# Swapping nanobody residues against a histidine kinase

The target is a histidine kinase from a Bacteroidota bacterium, or possibly one domain of it.

Target sequence: MNPFYSFVNIYTVVGFFASIKLLKYWYHNQQLKSELENKNKTSELALLKSQVNPHFLFNTLNNIDSLVAIDQEKASDAIIKLSDIMRYMLYDTATDKVFLEKEINYLQSYIALQGLRFQNPEVVQFNISGSCSNFHIAPMLLIPFVENAFKHGKKTMNGAIIISLVCVPEKLVFTVSNKYDVPMLQQKDKTKGIGLSNVKRRLDLLYPDKYVLDINGDDGKYEVKLQIRMV

Starting nanobody, numbered sequentially along the chain: QVQLQESGGGLVQAGGSLRLSCAASGRTSGINVMAWFRQTPGKEREFVAAIILLNDIELYADSVKGRLTISRGNAKNTVSLQMNVLKPDDTAVYYCAASLGTGGPNDFYWGQGTQVTVSS

Co-folded model of the target and the binder:
């Protein structure tokens, strides 16, 4: 047997199998990388969307139960509003974007149900200005700011919680401000923003380089300003 | 019924400055937003700037950011638009607008407009 041909045949076979093995290894690694990236994005978005508050749902049901004996029309209206909130959370959030009008209706229903806890309806003011009807937004993007205001704000005076949504061409501005006791907030610590860090992460994923979020907590007033460019 | 009166328009050379004012009268209780828009003939009305009166938050179109400044005037329910480093492209009729913020998408009340002309 000619040693030269045997030597060439061995190197050809080794080179061929090495090439196949490298291609399989590269393909396997690309597939793993893609799967990990998709799983990480899905898990991150699921974590960010997990801000549905079960305590709100149970507290609302308890308030409705108490209301049945006192004012049957208010109880019925509250059940309808809660049903609309649950429908939005379960079905309308399946898409990346919804009409801004649906998000607004969700906020209004949430605020109305929270308002059942207050004797003074002027504690919360929600103002909407400009043409919002053609805008689209990621679902449940605005609610964490409103939930935070109800969690930490004073609930006993007129205008204790002020919510504004302004729609101008190609931009929306959402502001939430609430009054609080300055000494208590300053003394506790700077753990604020844990829920807001999840919102910031979601904004980075859905509106890269298209939003500005400013948060200011001075003089017994906590203020959030979110601007989103809708182009 | 809200009535808006613009003033301060005119002719200015490129690179110049101009200050527009707008005063709201009539049933002005509850005005939450005042804004400026502009319109070039043959084009749709374009957003320029707005101010949210509850918290003095200022909004600007990208085309005017850094050159135009909206602020409250000295009198109640007045706003000013300071226009600096004007370009010929800024030539338009400038309209003041106000919104009551009543919970529906909507409704700017409009002024009659003031002409701004920037010559090259």
């Amino acid at each position: 047997m000619n040693p030269f041909y045997s030597f060439v045949n061995i190197y050809t076979v080794v080179g061929f199998f090495a090439s196949i093995k490298l291609l399989k290894y590269w393909y396997h690694n690309q597939q793993l990388k893609s799967e990990l990236e998709n799983k990480n994005k899905t898990s991150e978005l699921a974590l960010l969307k997990s801000q549905v508050n079960p305590h709100f749902l149970f507290n609302t049901l308890n308030n409705i139960d108490s209301l049945v004996a006192i004012d049957q029309e208010k109880a019925s209206d509250a059940i309808i509003k809660l049903s609309d909130i649950m429908r939005y959370m379960l079905y309308d959030t399946a898409t990346d974007k919804v009409f801004l009008e649906k998000e607004i209706n969700y906020l209004q229903s949430y605020i109305a149900l929270q308002g059942l806890r207050f004797q003074n309806p002027e504690v919360v003011q929600f103002n909407i200005s400009g043409s919002c009807s053609n805008f689209h937004i990621a679902p449940m993007l605005l609610i964490p700011f409103v939930e935070n205001a109800f969690k930490h704000g004073k609930k006993t005076m007129n205008g204790a919680i002020i919510i504004s949504l302004v729609c101008v061409p190609e931009k929306l501005v959402f502001t939430v401000s609430n009054k609080y006791d300055v000494p208590m907030l300053q003394q506790k610590d700077k753990t604020k923003g844990i829920g807001l860090s999840n919102v910031k992460r979601r904004l980075d994923l859905l509106y890269p380089d298209k939003y500005v979020l400013d948060i200011n907590g001075d003089d017994g007033k906590y203020e959030v300003k979110l601007q989103i460019r809708m182009v | 019924q809200v009535q808006l009166q613009e003033s301060g328009g005119g002719l200015v050379q490129a690179g110049g400055s101009l200050r527009l004012s707008c005063a709201a009268s009539g049933r002005t209780s509850g005005i939450n937003v005042m804004a400026w828009f502009r319109q070039t003939p043959g084009k749709e009305r374009e957003f320029v700037a707005a101010i949210i009166l509850l918290n003095d938050i200022e909004l600007y179109a990208d085309s005017v950011k850094g050159r135009l400044t909206i602020s409250r005037g000295n009198a109640k329910n007045t706003v000013s638009l300071q226009m600096n480093v004007l370009k010929p492209d800024d030539t338009a009729v400038y309209y003041c607008a106000a919104s009551l913020g009543t919970g529906g998408p909507n409704d700017f009340y409009w002024g009659q407009g003031t002409q701004v002309t920037v010559s090259s």

Every structure and every effect on binding described here comes from computation, not from an experiment.

## Ile57Gln, Leu59Trp, Ser99Gln and Phe108His

The first variant combines Ile57Gln, Leu59Trp, Ser99Gln and Phe108His, and the result is a large loss in predicted binding relative to the start.

In the starting binder, CDR2 residue Ile57 rests against target Thr175 and Lys225, and Leu59 against Val166 and Val173. In CDR3, Ser99 hydrogen-bonds to target Ser129, while Phe108 covers Gly130. The variant has no reliable pose, so the loss cannot be traced to any one of these contacts. The start remains the running best.

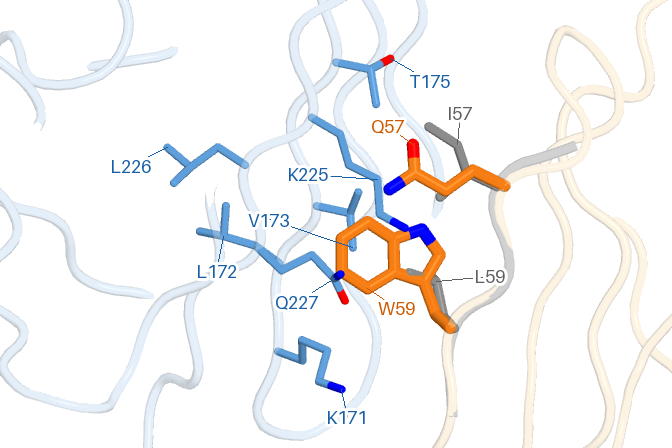
Leu59Trp and Ile57Gln are overlaid on the starting pose, with old side chains gray, new ones orange, and target residues such as Val173, Thr175 and Lys225 blue. The close-ups each come from a single predicted structure, whose polar contacts are dashed; the text counts only contacts that most of the models share.

## Leu54Phe, Ile57Val and Gly101Leu

Together, Leu54Phe, Ile57Val and Gly101Leu are expected to strengthen the complex.

Leu101 settles against target Asn127, which the glycine only grazes. The other swaps give up contact: Phe54 has no steady partner where leucine meets target Ile162, and the shorter Val57 merely brushes target Val173, Lys225 and Gln227.

The binder also shifts. Its Ile52 reaches target Val173, its Leu100 backbone bonds to Ser129, its Ser99 trades Ser129 for the Gly130 backbone, and its Leu59 leaves Val166. This reseating may matter more than any new side chain. All three swaps enter the running best.

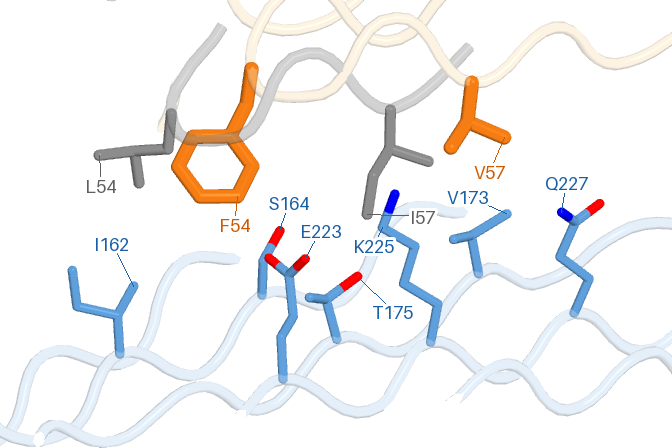
Ile57Val and Leu54Phe appear with target Ile162, Val173, Thr175 and Lys225.

## Leu101Gly, Thr102Ser and Asn106Trp

Here's the takeaway for Leu101Gly, Thr102Ser and Asn106Trp: predicted binding deteriorates.

Binder Thr102 holds the backbone of target Ile128 through both its own backbone and its hydroxyl, whereas Ser102 hardly reaches it. Gly101 gives up target Asn127 but makes a backbone bond to Ile128, and Trp106 leans on Ile128 too.

Elsewhere, binder Asn55 gains a hydrogen bond to target Glu223 and Val57 meets Lys225, but the recently gained contacts of binder Ile52, Ser99 and Leu100 disappear. The new contacts apparently fail to repay those lost, and the swaps are dropped.

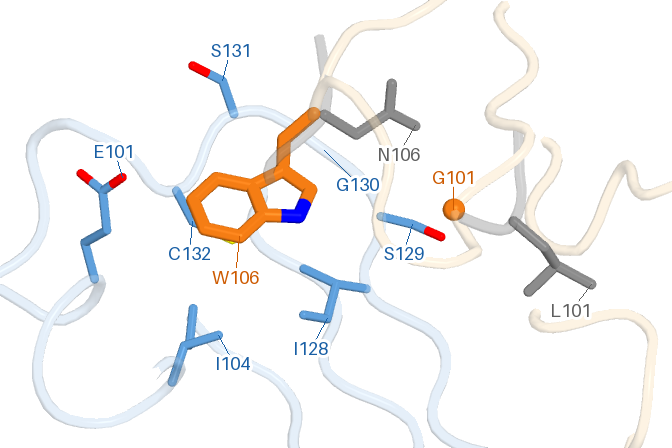
Asn106Trp and Leu101Gly are drawn with target Glu101, Ile104 and Ile128 through Cys132.

## Asn106Lys

Asn106Lys is predicted to bind far more loosely than the running best.

Binder Asn106 only skims the target from Ile128 to Cys132, yet lysine alone leaves the nanobody without a dependable placement. Such light contacts do not explain so large an effect. Asparagine often helps shape turns through local hydrogen bonds, and it may do so in CDR3. Asn106 stays.

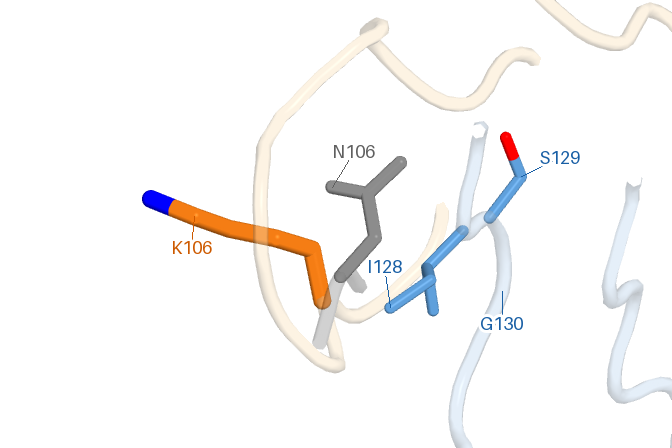
Asn106Lys is shown beside target Ile128, Ser129 and Gly130.

## Asn32Asp, Thr102Gly and Gly103Ala

With Asn32Asp, Thr102Gly and Gly103Ala on the binder, computed affinity falls far below the running best.

All three original residues make hydrogen bonds to the target: Asn32 in CDR1 to Ser129, Thr102 to Ile128, and the Gly103 backbone to Gln108. Aspartate adds a charge and removes a side-chain donor, while glycine removes a hydroxyl and loosens the loop. Either could hurt, but there is no trustworthy pose to check. None of the swaps is kept.

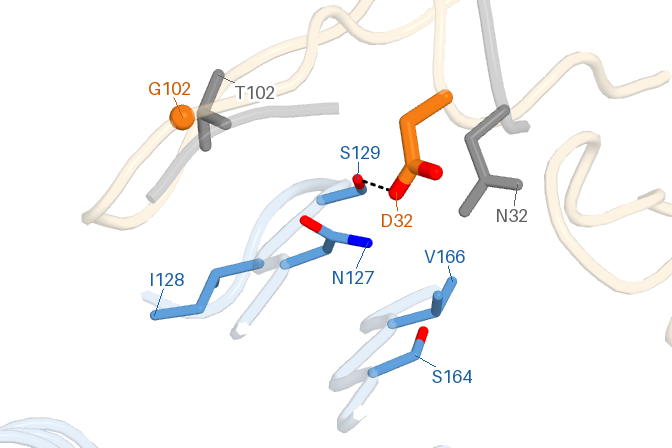
Asn32Asp and Thr102Gly appear with target Asn127, Ile128 and Ser129.

## Asn55Ser, Ser99Gly, Leu101Phe and Phe108Glu

For Asn55Ser, Ser99Gly, Leu101Phe and Phe108Glu, the modelled result is a large loss of binding.

Binder Asn55 is peripheral, but Ser99 bonds to the target's Gly130 backbone, Leu101 lies against Asn127, and Phe108 covers Gly130 and Ser131. A glycine leaves flat backbone exposed, a good seat for a ring and plausibly a poor one for charged glutamate. The variant's placement is too uncertain to confirm that, and the running best is unchanged.

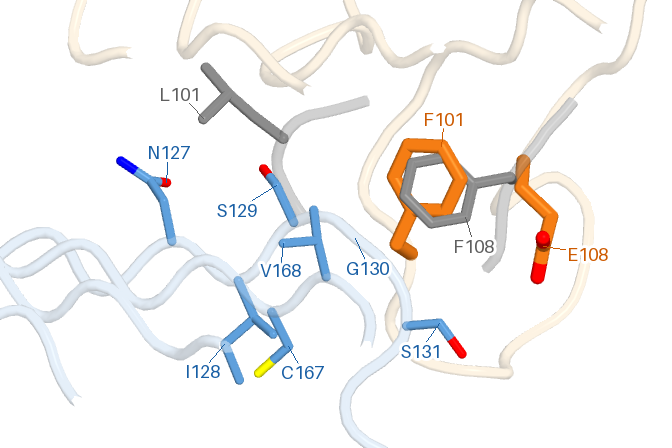
Leu101Phe and Phe108Glu are laid onto the earlier pose beside target Asn127 through Ser131.

## Asn32Asp, Phe54Tyr, Gly104Leu and Asn106Thr

Asn32Asp, Phe54Tyr, Gly104Leu and Asn106Thr are expected to weaken the complex severely.

Among these binder residues, only Asn32 has a firm partner, target Ser129. Phe54 has no steady contact, and Gly104 and Asn106 touch lightly around target Ile128. No convincing pose emerges afterward. A disturbed Ser129 bond or a reshaped CDR3 could be responsible, and the variant is set aside.

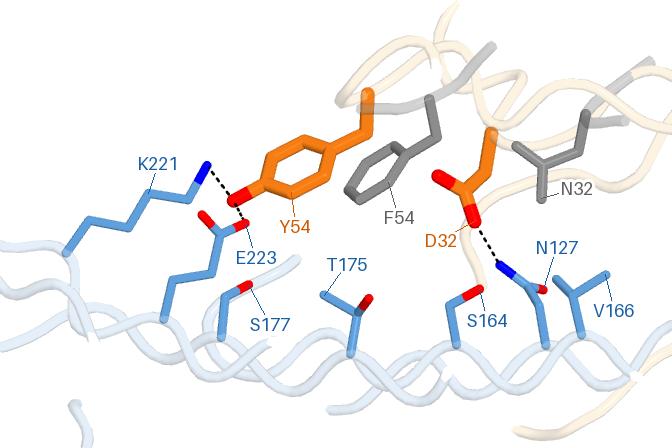
Phe54Tyr and Asn32Asp are drawn with target Asn127, Ser164, Val166 and Thr175.

## Leu100Val, Gly103Ser, Asp107Thr and Phe108Met

The takeaway for Leu100Val, Gly103Ser, Asp107Thr and Phe108Met is that predicted binding deteriorates sharply.

Binder Leu100, Gly103 and Asp107 use their backbones to bond to target Ser129, Gln108 and Gly130, respectively. Such bonds can survive a swap if the loop keeps its shape. Here the loop may move, and methionine also removes the flat ring at position 108. With the pose unresolved, these causes cannot be separated. Nothing carries forward.

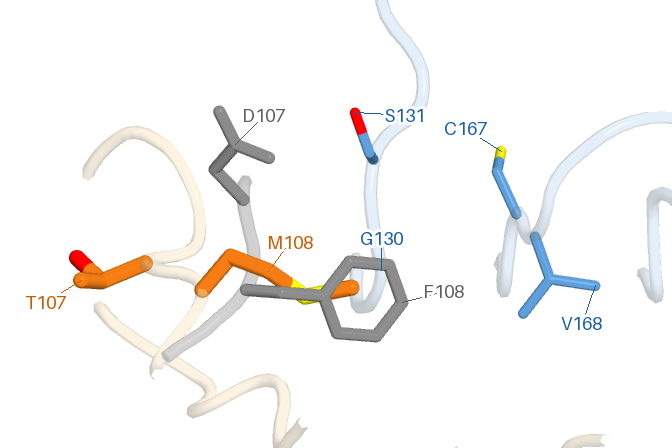
Phe108Met and Asp107Thr are overlaid on the earlier pose near target Gly130 and Ser131.

## Asn106Ser

Flagging Asn106Ser: its predicted binding is much looser than the running best's.

Asparagine's faint contacts along target Ile128 to Cys132 again give way to an uncertain pose. Small, neutral serine fails as long, charged lysine does, so neither bulk nor charge alone accounts for both. That suggests a role specific to asparagine, which is retained.

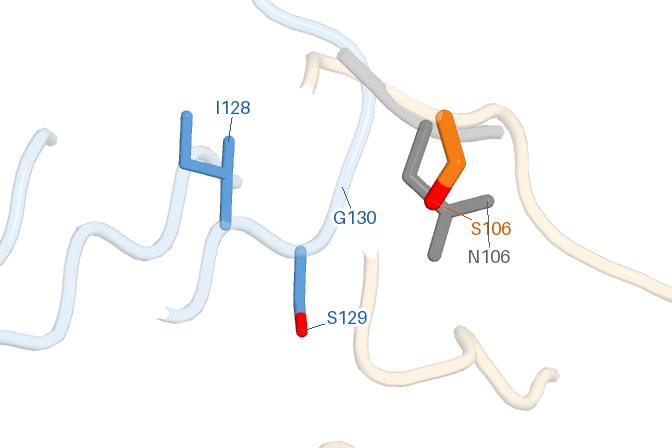
Asn106Ser sits beside target Ile128, Ser129 and Gly130.

## Asn32Ser, Thr102Leu and Phe108Lys

With Asn32Ser, Thr102Leu and Phe108Lys, modelled affinity drops steeply.

These swaps alter the binder's grip on one continuous target segment, where Thr102 holds Ile128, Asn32 holds Ser129, and Phe108 covers Gly130 and Ser131. Leucine cannot supply threonine's hydroxyl bond, and lysine replaces a ring with a flexible, charged chain. The variant cannot be placed reliably, so the blame stays unassigned, and it is discarded.

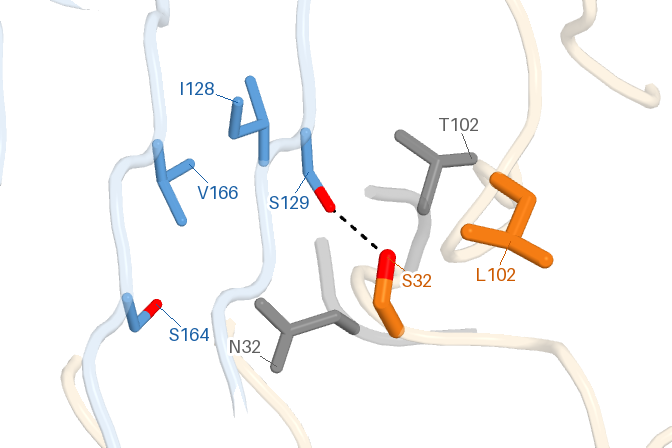
Thr102Leu and Asn32Ser appear with target Ile128, Ser129, Ser164 and Val166.

## Leu59Phe, Thr102Phe and Gly104Thr

Binding is next computed for Leu59Phe, Thr102Phe and Gly104Thr, and the result is a large loss.

Binder Leu59 nestles among target Val168, Lys171 and Val173, where a rigid ring may fit poorly. Phe102 lacks the hydroxyl that bonds to target Ile128, and Thr104 restricts a flexible spot near target Gln108. These remain possible causes, since no credible pose results. The running best stands.

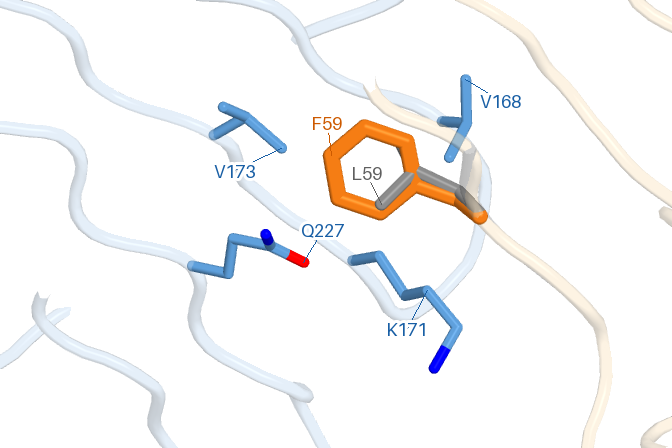
Leu59Phe is laid onto the earlier pose among target Val168, Lys171, Val173 and Gln227.

## Pro105Phe

Pro105Phe is expected to strengthen the complex with the target.

Proline only grazes target Ile128. Phenylalanine reaches into a patch formed by the target's Leu100, Glu101, Ile104, Ile128, Cys132 and Ser133, where a helix meets a strand and loop. Burying a ring against this largely nonpolar surface probably explains the gain, even though binder Asp107 loses its backbone bond to target Gly130. As a lone swap, Pro105Phe earns the credit and joins the running best.

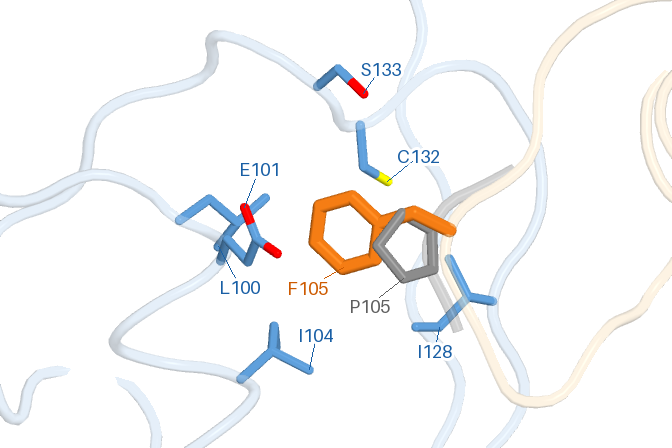
Pro105Phe is shown with target Leu100, Glu101, Ile104, Ile128, Cys132 and Ser133.

## Glu58Thr, Leu101Gly, Gly103Thr and Phe105Leu

Here's the takeaway for Glu58Thr, Leu101Gly, Gly103Thr and Phe105Leu: predicted binding improves.

Binder position 58 has no steady target contact before or after. Gly101 gives up close contact with target Asn127, Thr103 preserves the backbone bond to Gln108, and Leu105 covers less than phenylalanine, resting on target Glu101 and Ser133. Binder Leu59 also leaves target Lys171, and Thr102 loses its side-chain bond to Ile128.

The contacts do not explain this gain, which might reflect loop shape or the removed charge. All four swaps carry forward.

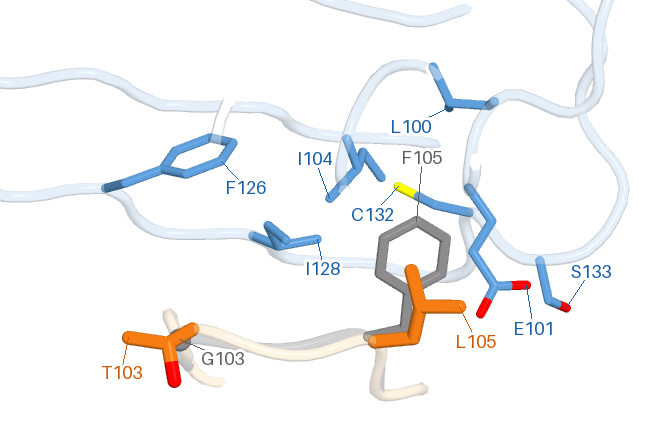
Phe105Leu and Gly103Thr appear with target Glu101, Ile104, Phe126, Ile128 and Ser133.

## Phe54Ile, Asn55Asp, Asn106Trp and Phe108Glu

Phe54Ile, Asn55Asp, Asn106Trp and Phe108Glu give a complex predicted to be far looser than the running best.

By now, binder Phe54 lies against target Ser164 and Thr175, and Asn106 hydrogen-bonds to the target's Ile128 backbone. The variant replaces both, removes the ring over target Gly130, and adds negative charge there and at the lightly touching position 55. Any of these could contribute, as no clear pose remains. The swaps are dropped.

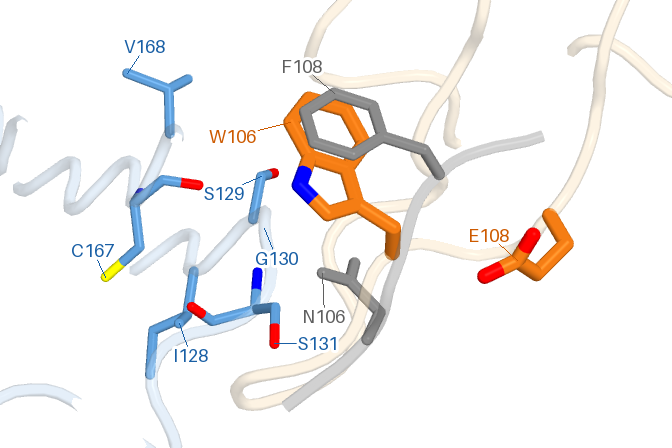
Asn106Trp and Phe108Glu are drawn with target Ile128 through Ser131, Cys167 and Val168.

## Val57Phe, Ser99Asn, Leu105His and Asn106Thr

With Val57Phe, Ser99Asn, Leu105His and Asn106Thr, expected affinity decreases greatly.

Phe57 adds bulk where valine meets target Lys225, and His105 brings a polar ring to leucine's seat on target Glu101 and Ser133. The other two swaps change the reach of side chains that bond to the target backbone at Gly130 and Ile128, and such bonds are sensitive to geometry. The variant's pose is too doubtful to identify a culprit, and it is not kept.

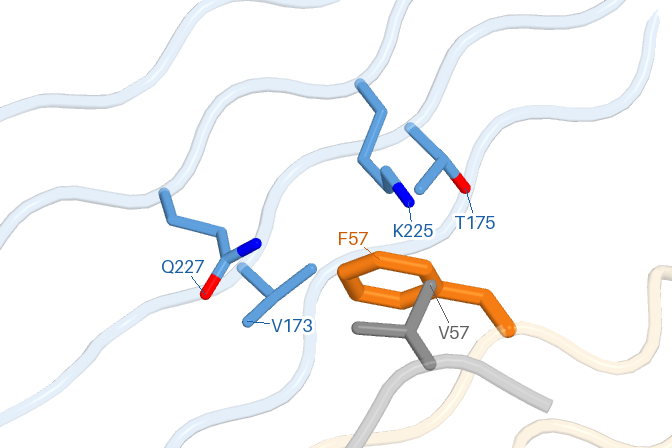
Val57Phe appears with target Val173, Thr175, Lys225 and Gln227.

## Val33Tyr

For Val33Tyr, the computed result is a large loss of binding relative to the running best.

Binder Val33 fits against target Ser129 and Val166. With tyrosine, the nanobody has no reliable placement, plausibly because the long ring crowds a space suited to a compact side chain. Valine stays.

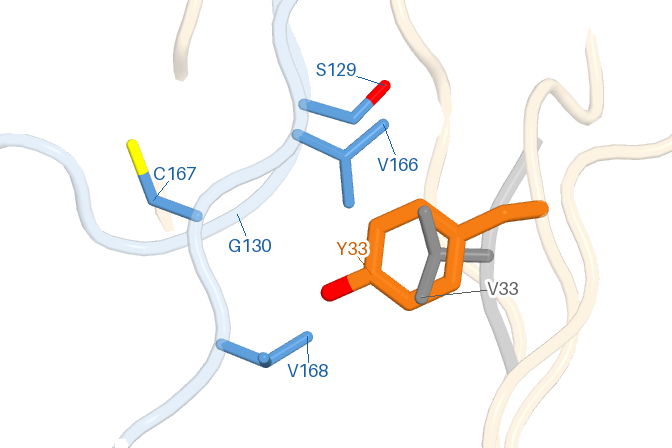
Val33Tyr is shown with target Ser129, Gly130 and Val166 through Val168.

## The final design

The overall best carries Leu54Phe, Ile57Val, Glu58Thr, Gly103Thr and Pro105Leu, with position 101 back at glycine. It is predicted to bind far better than the start, and its interface is modelled with confidence.

Final sequence: QVQLQESGGGLVQAGGSLRLSCAASGRTSGINVMAWFRQTPGKEREFVAAIILFNDVTLYADSVKGRLTISRGNAKNTVSLQMNVLKPDDTAVYYCAASLGTTGLNDFYWGQGTQVTVSS

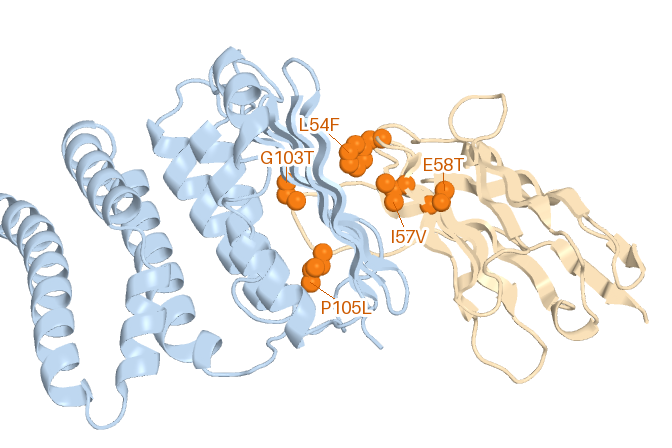
The whole final complex shows the target in pale blue and the binder in pale orange, with side chains that differ from the start as orange spheres.

## What this target wants

The predictions favor a binder that hydrogen-bonds along target Ile128 to Gly130. Binder Asn32, Ser99 and Asn106 supply short polar side chains, Leu100 and Thr102 supply backbone bonds, and Phe108 lays a ring over Gly130 and Ser131. Nearby, the backbone of binder position 103 holds target Gln108 as either glycine or threonine. Position 105 suits a hydrophobic side chain that reaches the target helix: phenylalanine helps on its own, while leucine is supported only in combination.

The neighboring target surface favors nonpolar partners. Binder Val33, Ile52 and Leu59 cover target Val166, Val168 and Val173, framework Phe37 and Phe47 meet Pro169, and Phe54 and Val57 extend the contact to Thr175 and Lys225. Binder Tyr60 adds a backbone bond to target Lys171, and Asp62 forms salt bridges with Lys171 and Arg229, although no variant tests these framework residues.

The clearest swaps to avoid are tyrosine at 33 and lysine or serine at 106, each very costly alone. Every variant that replaces Asn32, Leu59, Ser99, Thr102, Gly104 or Phe108 also fares worse, but always alongside other swaps, so the predictions favor keeping those residues with less certainty.